Researcher: A tyrosine on one strand of this site touches both a helix and a loop of the binder. The target is an AIR9-like A9 domain-containing protein from Malpighiales, possibly a single domain of it.

Target sequence: MCHAKSVVEDDPLPAIVGLQIIGTAKPGKEVCATGYCTNGTTSCKFAWLRGSDVSSMDYVEGADKASYEITEDDINMYLAVEVKPIDSRARQGQAERIFANDRRKINHQV

Starting minibinder: QSVEELKEYLSRIDPKGVNIELKRYALRQGMGAEEFAELAREVLRDPKFGMGMSEEDIERLVRILVEEYKEEQ

Co-folded model of the target and the binder:
């Protein structure tokens, strides 16, 4: 019970604030996660997800970079990134997830 | 005036405005696209702004930012 209080007040876990995806979310283009690292965050783990329904997303195999190349496989799908902050002690903070393309399905190319 | 002063300013604003303010700073300084790209690289190599991403990802992000910068010039 009381241990949760000390984690938050004295030694907060690594965190990301202002997570966004920038770039053009069209086939043949790249998008990239951006955000501000706090609480001693030194790196992040990235995972991209897609699905035909925002409530049922699957991790994209091999998509573990901050950047993501949109392809024809992404058309008519929602795309999201999940970012997990990590500090120099290898502690992991809460993963943050946001949708690309303003939470709309990826559509046809430019 | 220095990149460190710029990073200090960027750390105090709304995080979602950082990319916009970086571009505005460069425009006020009269930077061309290549100068802006180098500035962006220097800022993003700081884990606070670059999230510890690889040099390859930094270059991809810089390419996106430069594209936007050119459209605003």
């Amino acid at each position: 019970m009381c241990h949760a209080k000390s984690v938050v007040e004295d030694d907060p876990l690594p965190a990301i604030v202002g997570l966004q995806i920038i770039g053009t979310a069209k086939p043949g283009k790249e998008v990239c996660a951006t955000g501000y690292c706090t609480n001693g965050t030194t790196s992040c783990k990235f995972a991209w997800l897609r699905g035909s329904d925002v409530s049922s997303m699957d991790y994209v195999e091999g998509a573990d970079k901050a950047s993501y190349e949109i392809t024809e496989d992404d058309i008519n799908m929602y795309l999201a990134v999940e970012v997990k902050p990590i500090d120099s002690r290898a502690r992991q903070g809460q993963a943050e997830r946001i949708f690309a393309n303003d939470r709309r399905k990826i559509n046809h190319q430019v | 005036q220095s990149v460190e002063e710029l990073k200090e300013y960027l750390s105090r604003i709304d995080p979602k405005g950082v990319n916009i303010e970086l571009k505005r700073y460069a425009l006020r300084q009269g930077m061309g696209a290549e100068e802006f790209a180098e500035l962006a690289r220097e800022v993003l190599r700081d884990p606070k702004f670059g999230m510890g991403m690889s040099e390859e990802d930094i270059e991809r992000l810089v390419r996106i930012l430069v594209e936007e910068y050119k459209e605003e010039q």

How do they fit together?

Modeller: That tyrosine is target Y36. Nearby, the binder's loop forms backbone hydrogen bonds with target C37 and C44, while its fourth helix lies across target I22 and C32. All structures and binding effects here are computed, and would need confirming by experiment.

Researcher: Take each step against the baseline, the best binder so far. What does D57A/L61H do in the fourth helix?

Modeller: Predicted affinity falls. Alanine cannot make the aspartate's hydrogen bonds to target A66 and S67. Histidine keeps the leucine's contacts but puts a polar ring against target I22 and C32. Either could contribute.

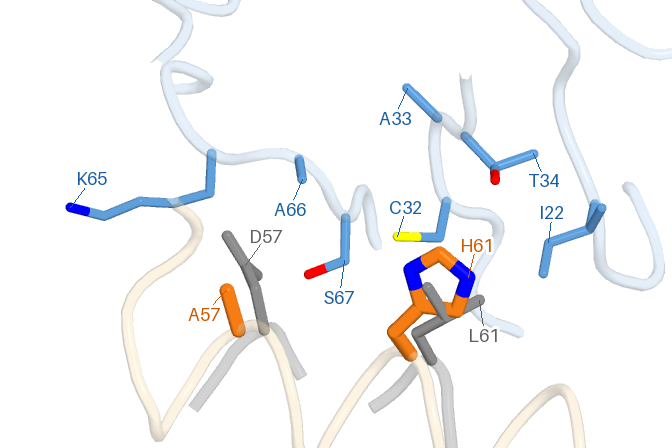
D57A/L61H near target I22, C32, A66 and S67, with old side chains gray, new ones orange and target residues blue. Dashes in these pictures mark polar contacts in a single prediction; the description keeps to bonds found in a majority of the models.

Researcher: And K48I/F49Y, in the loop?

Modeller: It is expected to reduce affinity. I48 retains the backbone bond to target C37, but loses the lysine's contact with target Y36, as does binder S11. Y49 still touches that ring, so thinner packing around it may be responsible.

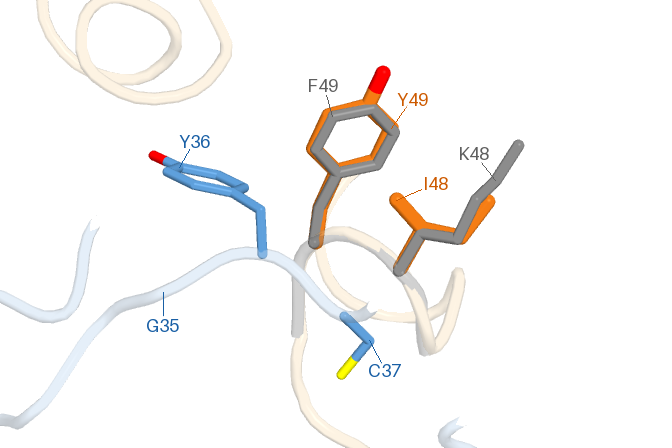
K48I/F49Y with target Y36 and C37.

Researcher: What about R60F/L61G?

Modeller: Predicted affinity drops. Phenylalanine cannot replace the arginine's salt bridge to target E30. Glycine gives up most of the leucine's packing against target I22, C32 and T34, and may also loosen the helix.

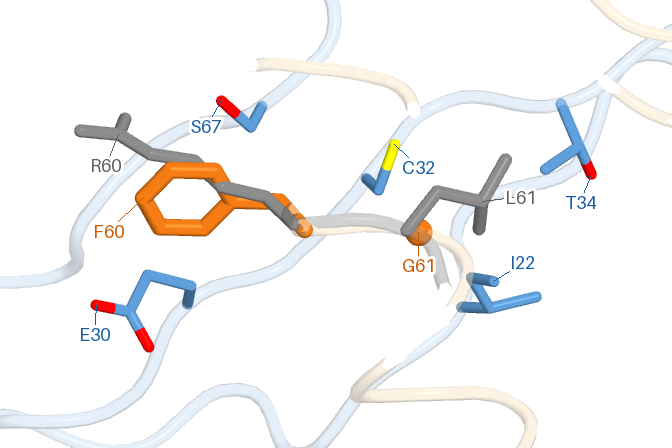
R60F/L61G with target I22, E30, C32 and T34.

Researcher: How does S11F/M51I/E68H fare?

Modeller: Predicted affinity falls sharply. In the loop, M51 nestles among target I16, C37, C44 and F46. Branched isoleucine keeps much of that packing but loses C44, including the backbone bond. F11 also loses target Y36, and H68 has no stable contact, so the cause is not isolated.

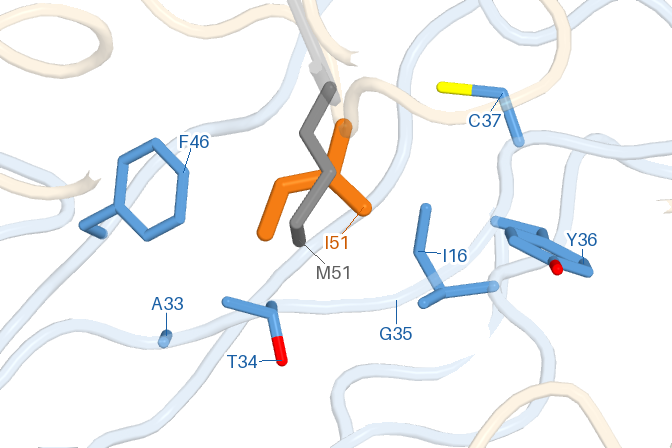
M51I among target I16, T34, C37 and F46.

Researcher: What happens with P47V/K48Q?

Modeller: A large loss of affinity is predicted. Position 47 shifts from target T42 to Y36, Q48 lacks the backbone bond to target C37, and binder S11 and F49 leave the tyrosine. The proline may have held the loop in shape.

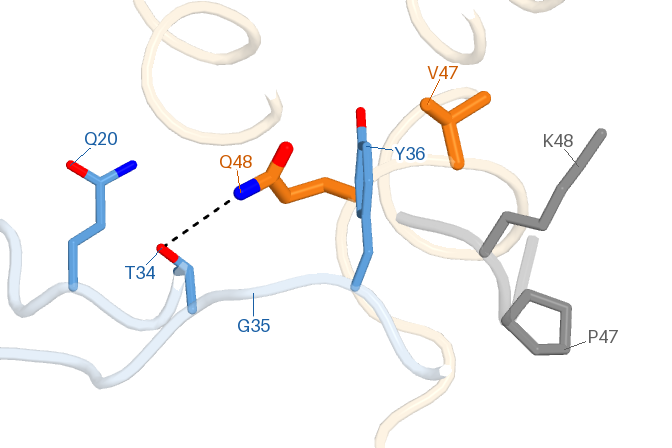
P47V/K48Q near target T34, G35 and Y36, with the old binder overlaid on the new pose.

Researcher: And N19L/D57L/I64M?

Modeller: This is expected to reduce affinity greatly. L19, in the second helix, gains packing on target T34, and M64 stays against target I22 and V31. Leucine at 57, however, cannot hydrogen-bond to target A66 and S67, a plausible cost shared with the earlier alanine.

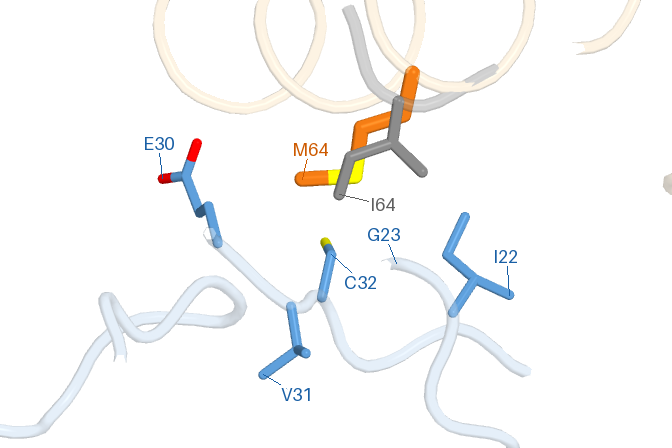
I64M with target I22, E30, V31 and C32.

Researcher: What follows from N19F/I64T/L65Y?

Modeller: Predicted affinity drops steeply. Smaller, more polar T64 only grazes target I22 and G23, where isoleucine packed, and loses target V31. Y65 still meets target I22, while F19 finds no lasting partner. Poorer hydrophobic cover is a likely contributor.

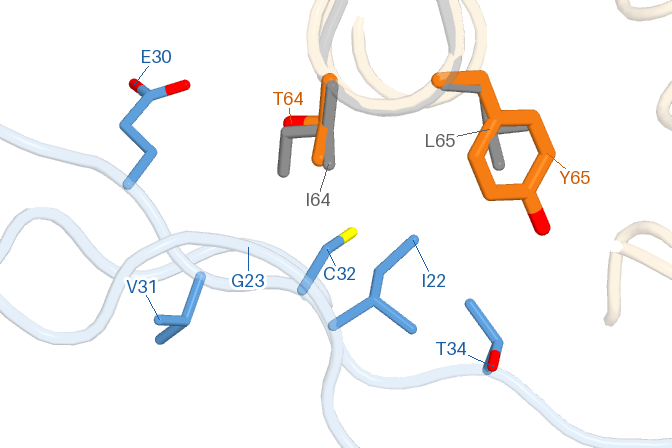
I64T/L65Y with target I22, G23 and V31.

Researcher: How about P15S/M53E/E67R?

Modeller: Affinity is predicted to fall a long way. In the second helix, serine surrenders most of the proline's contact with target V17 and Y36. Loop residue E53 brings charge beside target F46 and A66, and binder D57 loses its bond to the latter. R67 engages nothing steadily.

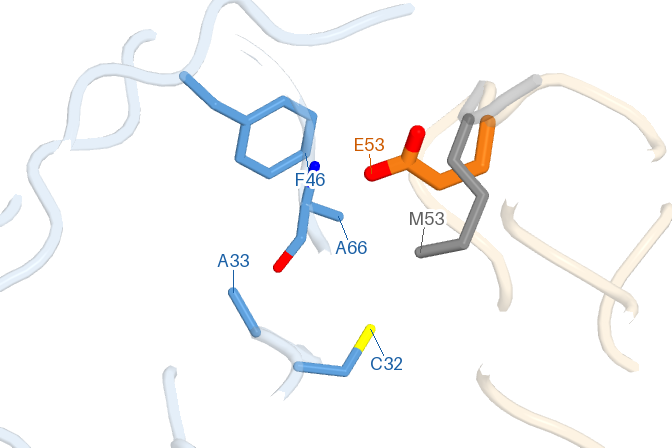
M53E beside target F46 and A66.

Researcher: What does R60E/R63L do?

Modeller: Predicted affinity is about the same. Both salt bridges to target E30 disappear, and E60 even places a like charge nearby, while binder M53 gains contact with target C32. The bridges seem dispensable, which suggests glycine was the costlier part of R60F/L61G.

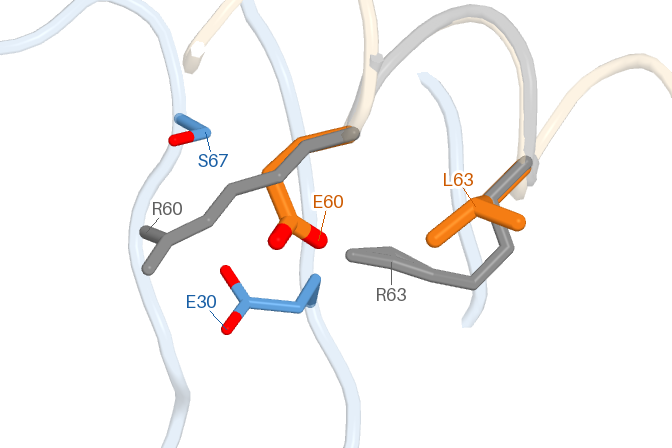
R60E/R63L with target E30 and S67.

Researcher: And M51Q/L65M?

Modeller: Predicted affinity plunges. Glutamine is similar in length to methionine but polar, and it leaves the hydrophobic patch, merely brushing target C37 and T38. M65 scarcely reaches target I22, and binder D57 loses hydrogen bonds, suggesting the disturbance spreads.

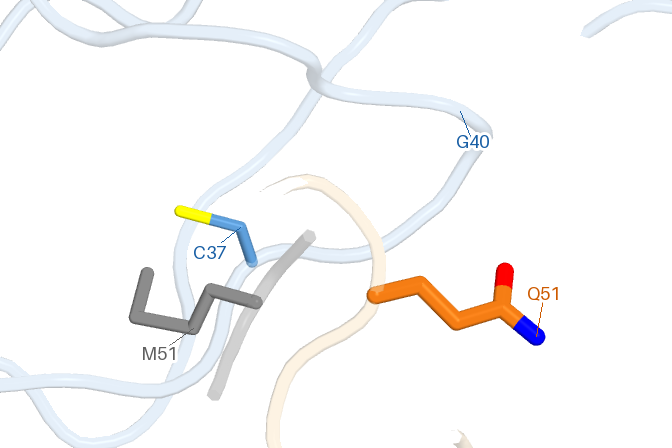
M51Q near target C37 and G40, with the old binder overlaid on the new pose.

Researcher: What about K48R/E56D?

Modeller: This is expected to enhance affinity, and it becomes the baseline. R48 keeps the packing on target Y36 and the backbone bond to target C37, while D56 stays off the target. Arginine's flat, charged end may suit an aromatic ring, though the unchanged contacts do not establish that.

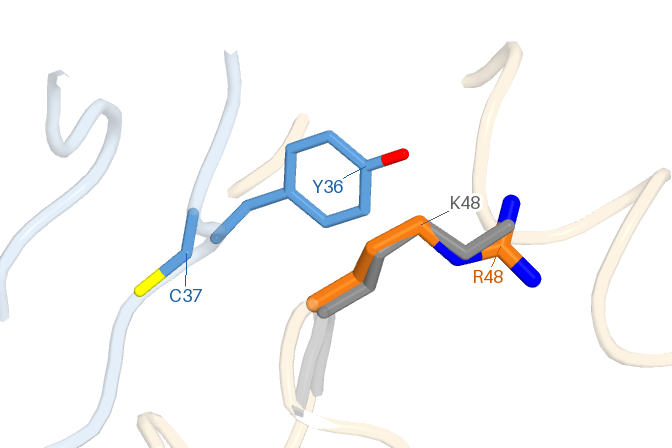
K48R with target Y36 and C37.

Researcher: From there, what does K16R/F49M do?

Modeller: Predicted affinity falls. R16 keeps the lysine's packing on target G18 and Q20 and adds a backbone bond to Q20. M49 still touches target Y36. Methionine may fit there less well than phenylalanine, but the contacts leave the loss unexplained.

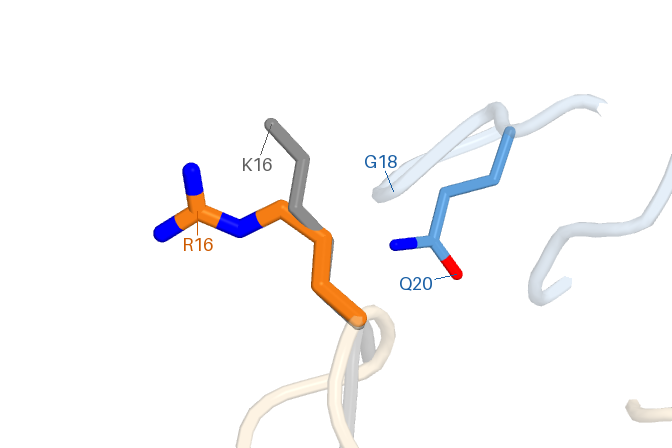
K16R with target G18 and Q20.

Researcher: And M31K/G32S/E55P?

Modeller: Expected affinity is essentially unchanged. These positions, in a loop and the fourth helix, have no stable target contact before or after.

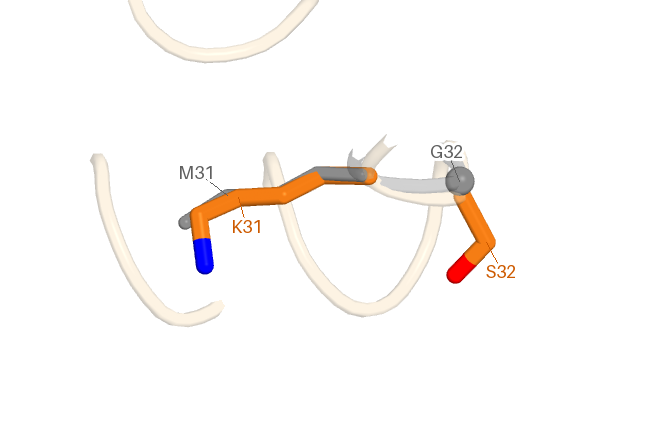
M31K/G32S, with no target residue close enough to draw.

Researcher: How does P15K/L61V/E67Q compare?

Modeller: Predicted affinity holds level. Unlike serine, K15 preserves contact with target V17 and Y36, perhaps through its long carbon chain. V61 loses target I22 but still covers target C32 and T34, so a smaller hydrophobe seems tolerable. Q67 drops a marginal contact with target K29.

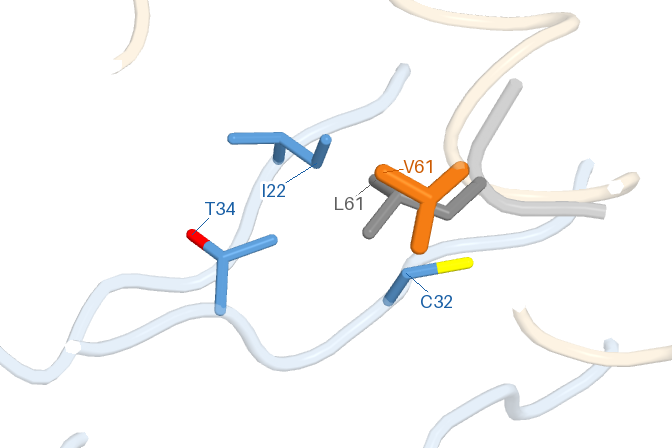
L61V with target I22, C32 and T34.

Researcher: What comes of V18I/E55P/D57E?

Modeller: Predicted affinity rises, and all three substitutions join the baseline. In the second helix, I18 reaches target Y36, which valine did not. E57 preserves the hydrogen bonds to target A66 and S67, and its packing moves from A66 to target K65. P55 remains off the target and appeared in a neutral step earlier, so the other two are likelier contributors.

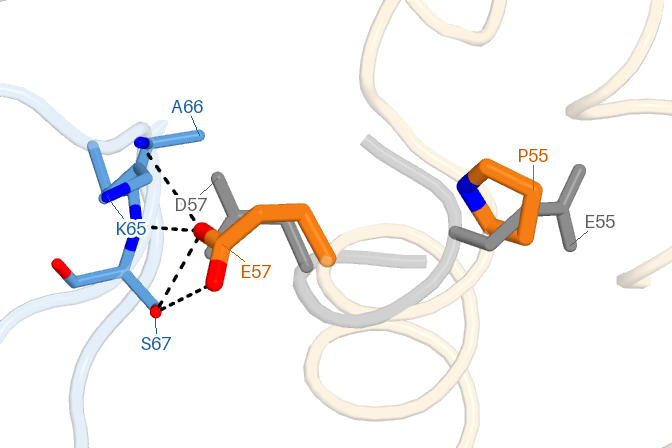
D57E/E55P near target K65, A66 and S67.

Researcher: And P47H/E67Y/E68D?

Modeller: Predicted affinity hardly moves, so the baseline stays. H47 touches target T42 as proline did, whereas the earlier valine lost it, so proline itself seems unnecessary. Y67 and D68 shed only glancing contacts.

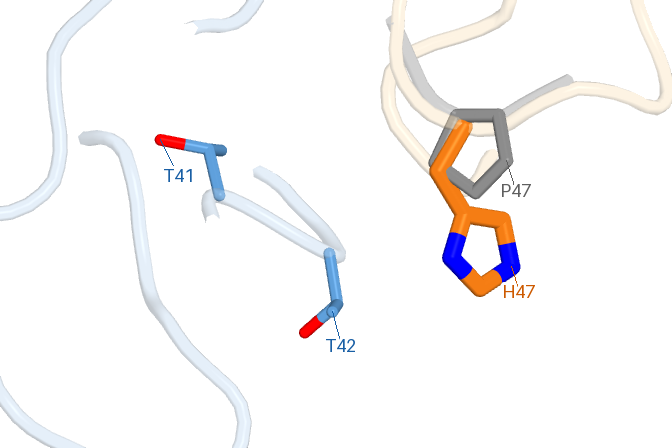
P47H with target T41 and T42.

Researcher: Which design is best overall?

Modeller: The one carrying V18I/K48R/E55P/E56D/D57E. Its predicted affinity is far above the start, and its interface is modelled with confidence.

Final sequence: QSVEELKEYLSRIDPKGINIELKRYALRQGMGAEEFAELAREVLRDPRFGMGMSPDEIERLVRILVEEYKEEQ

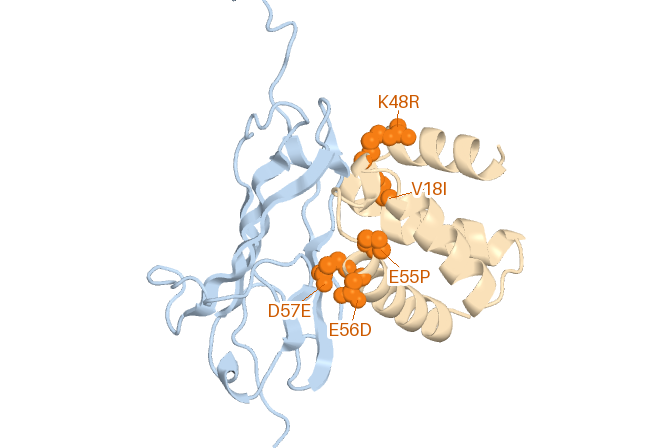
The final complex, with the target pale blue, the binder pale orange and side chains differing from the start as orange spheres.

Researcher: What does this target want from a binder?

Modeller: The predictions favor methionine at binder position 51, against target I16, C44 and F46, with the loop's backbone bonded to target C37 and C44. They favor surrounding target Y36 with binder I18, R48, F49 and either proline or lysine at 15. The fourth helix does best with an acidic side chain at 57, hydrogen-bonded to target A66 and S67, and aliphatic residues at 61, 64 and 65 over the patch around target I22 and C32. The salt bridges to target E30 appear optional.

They argue against polar or branched replacements at binder position 51, charge at 53, nonpolar residues at 57, glycine or histidine at 61, and threonine at 64. Because the substitutions came in groups, each of these preferences remains an inference.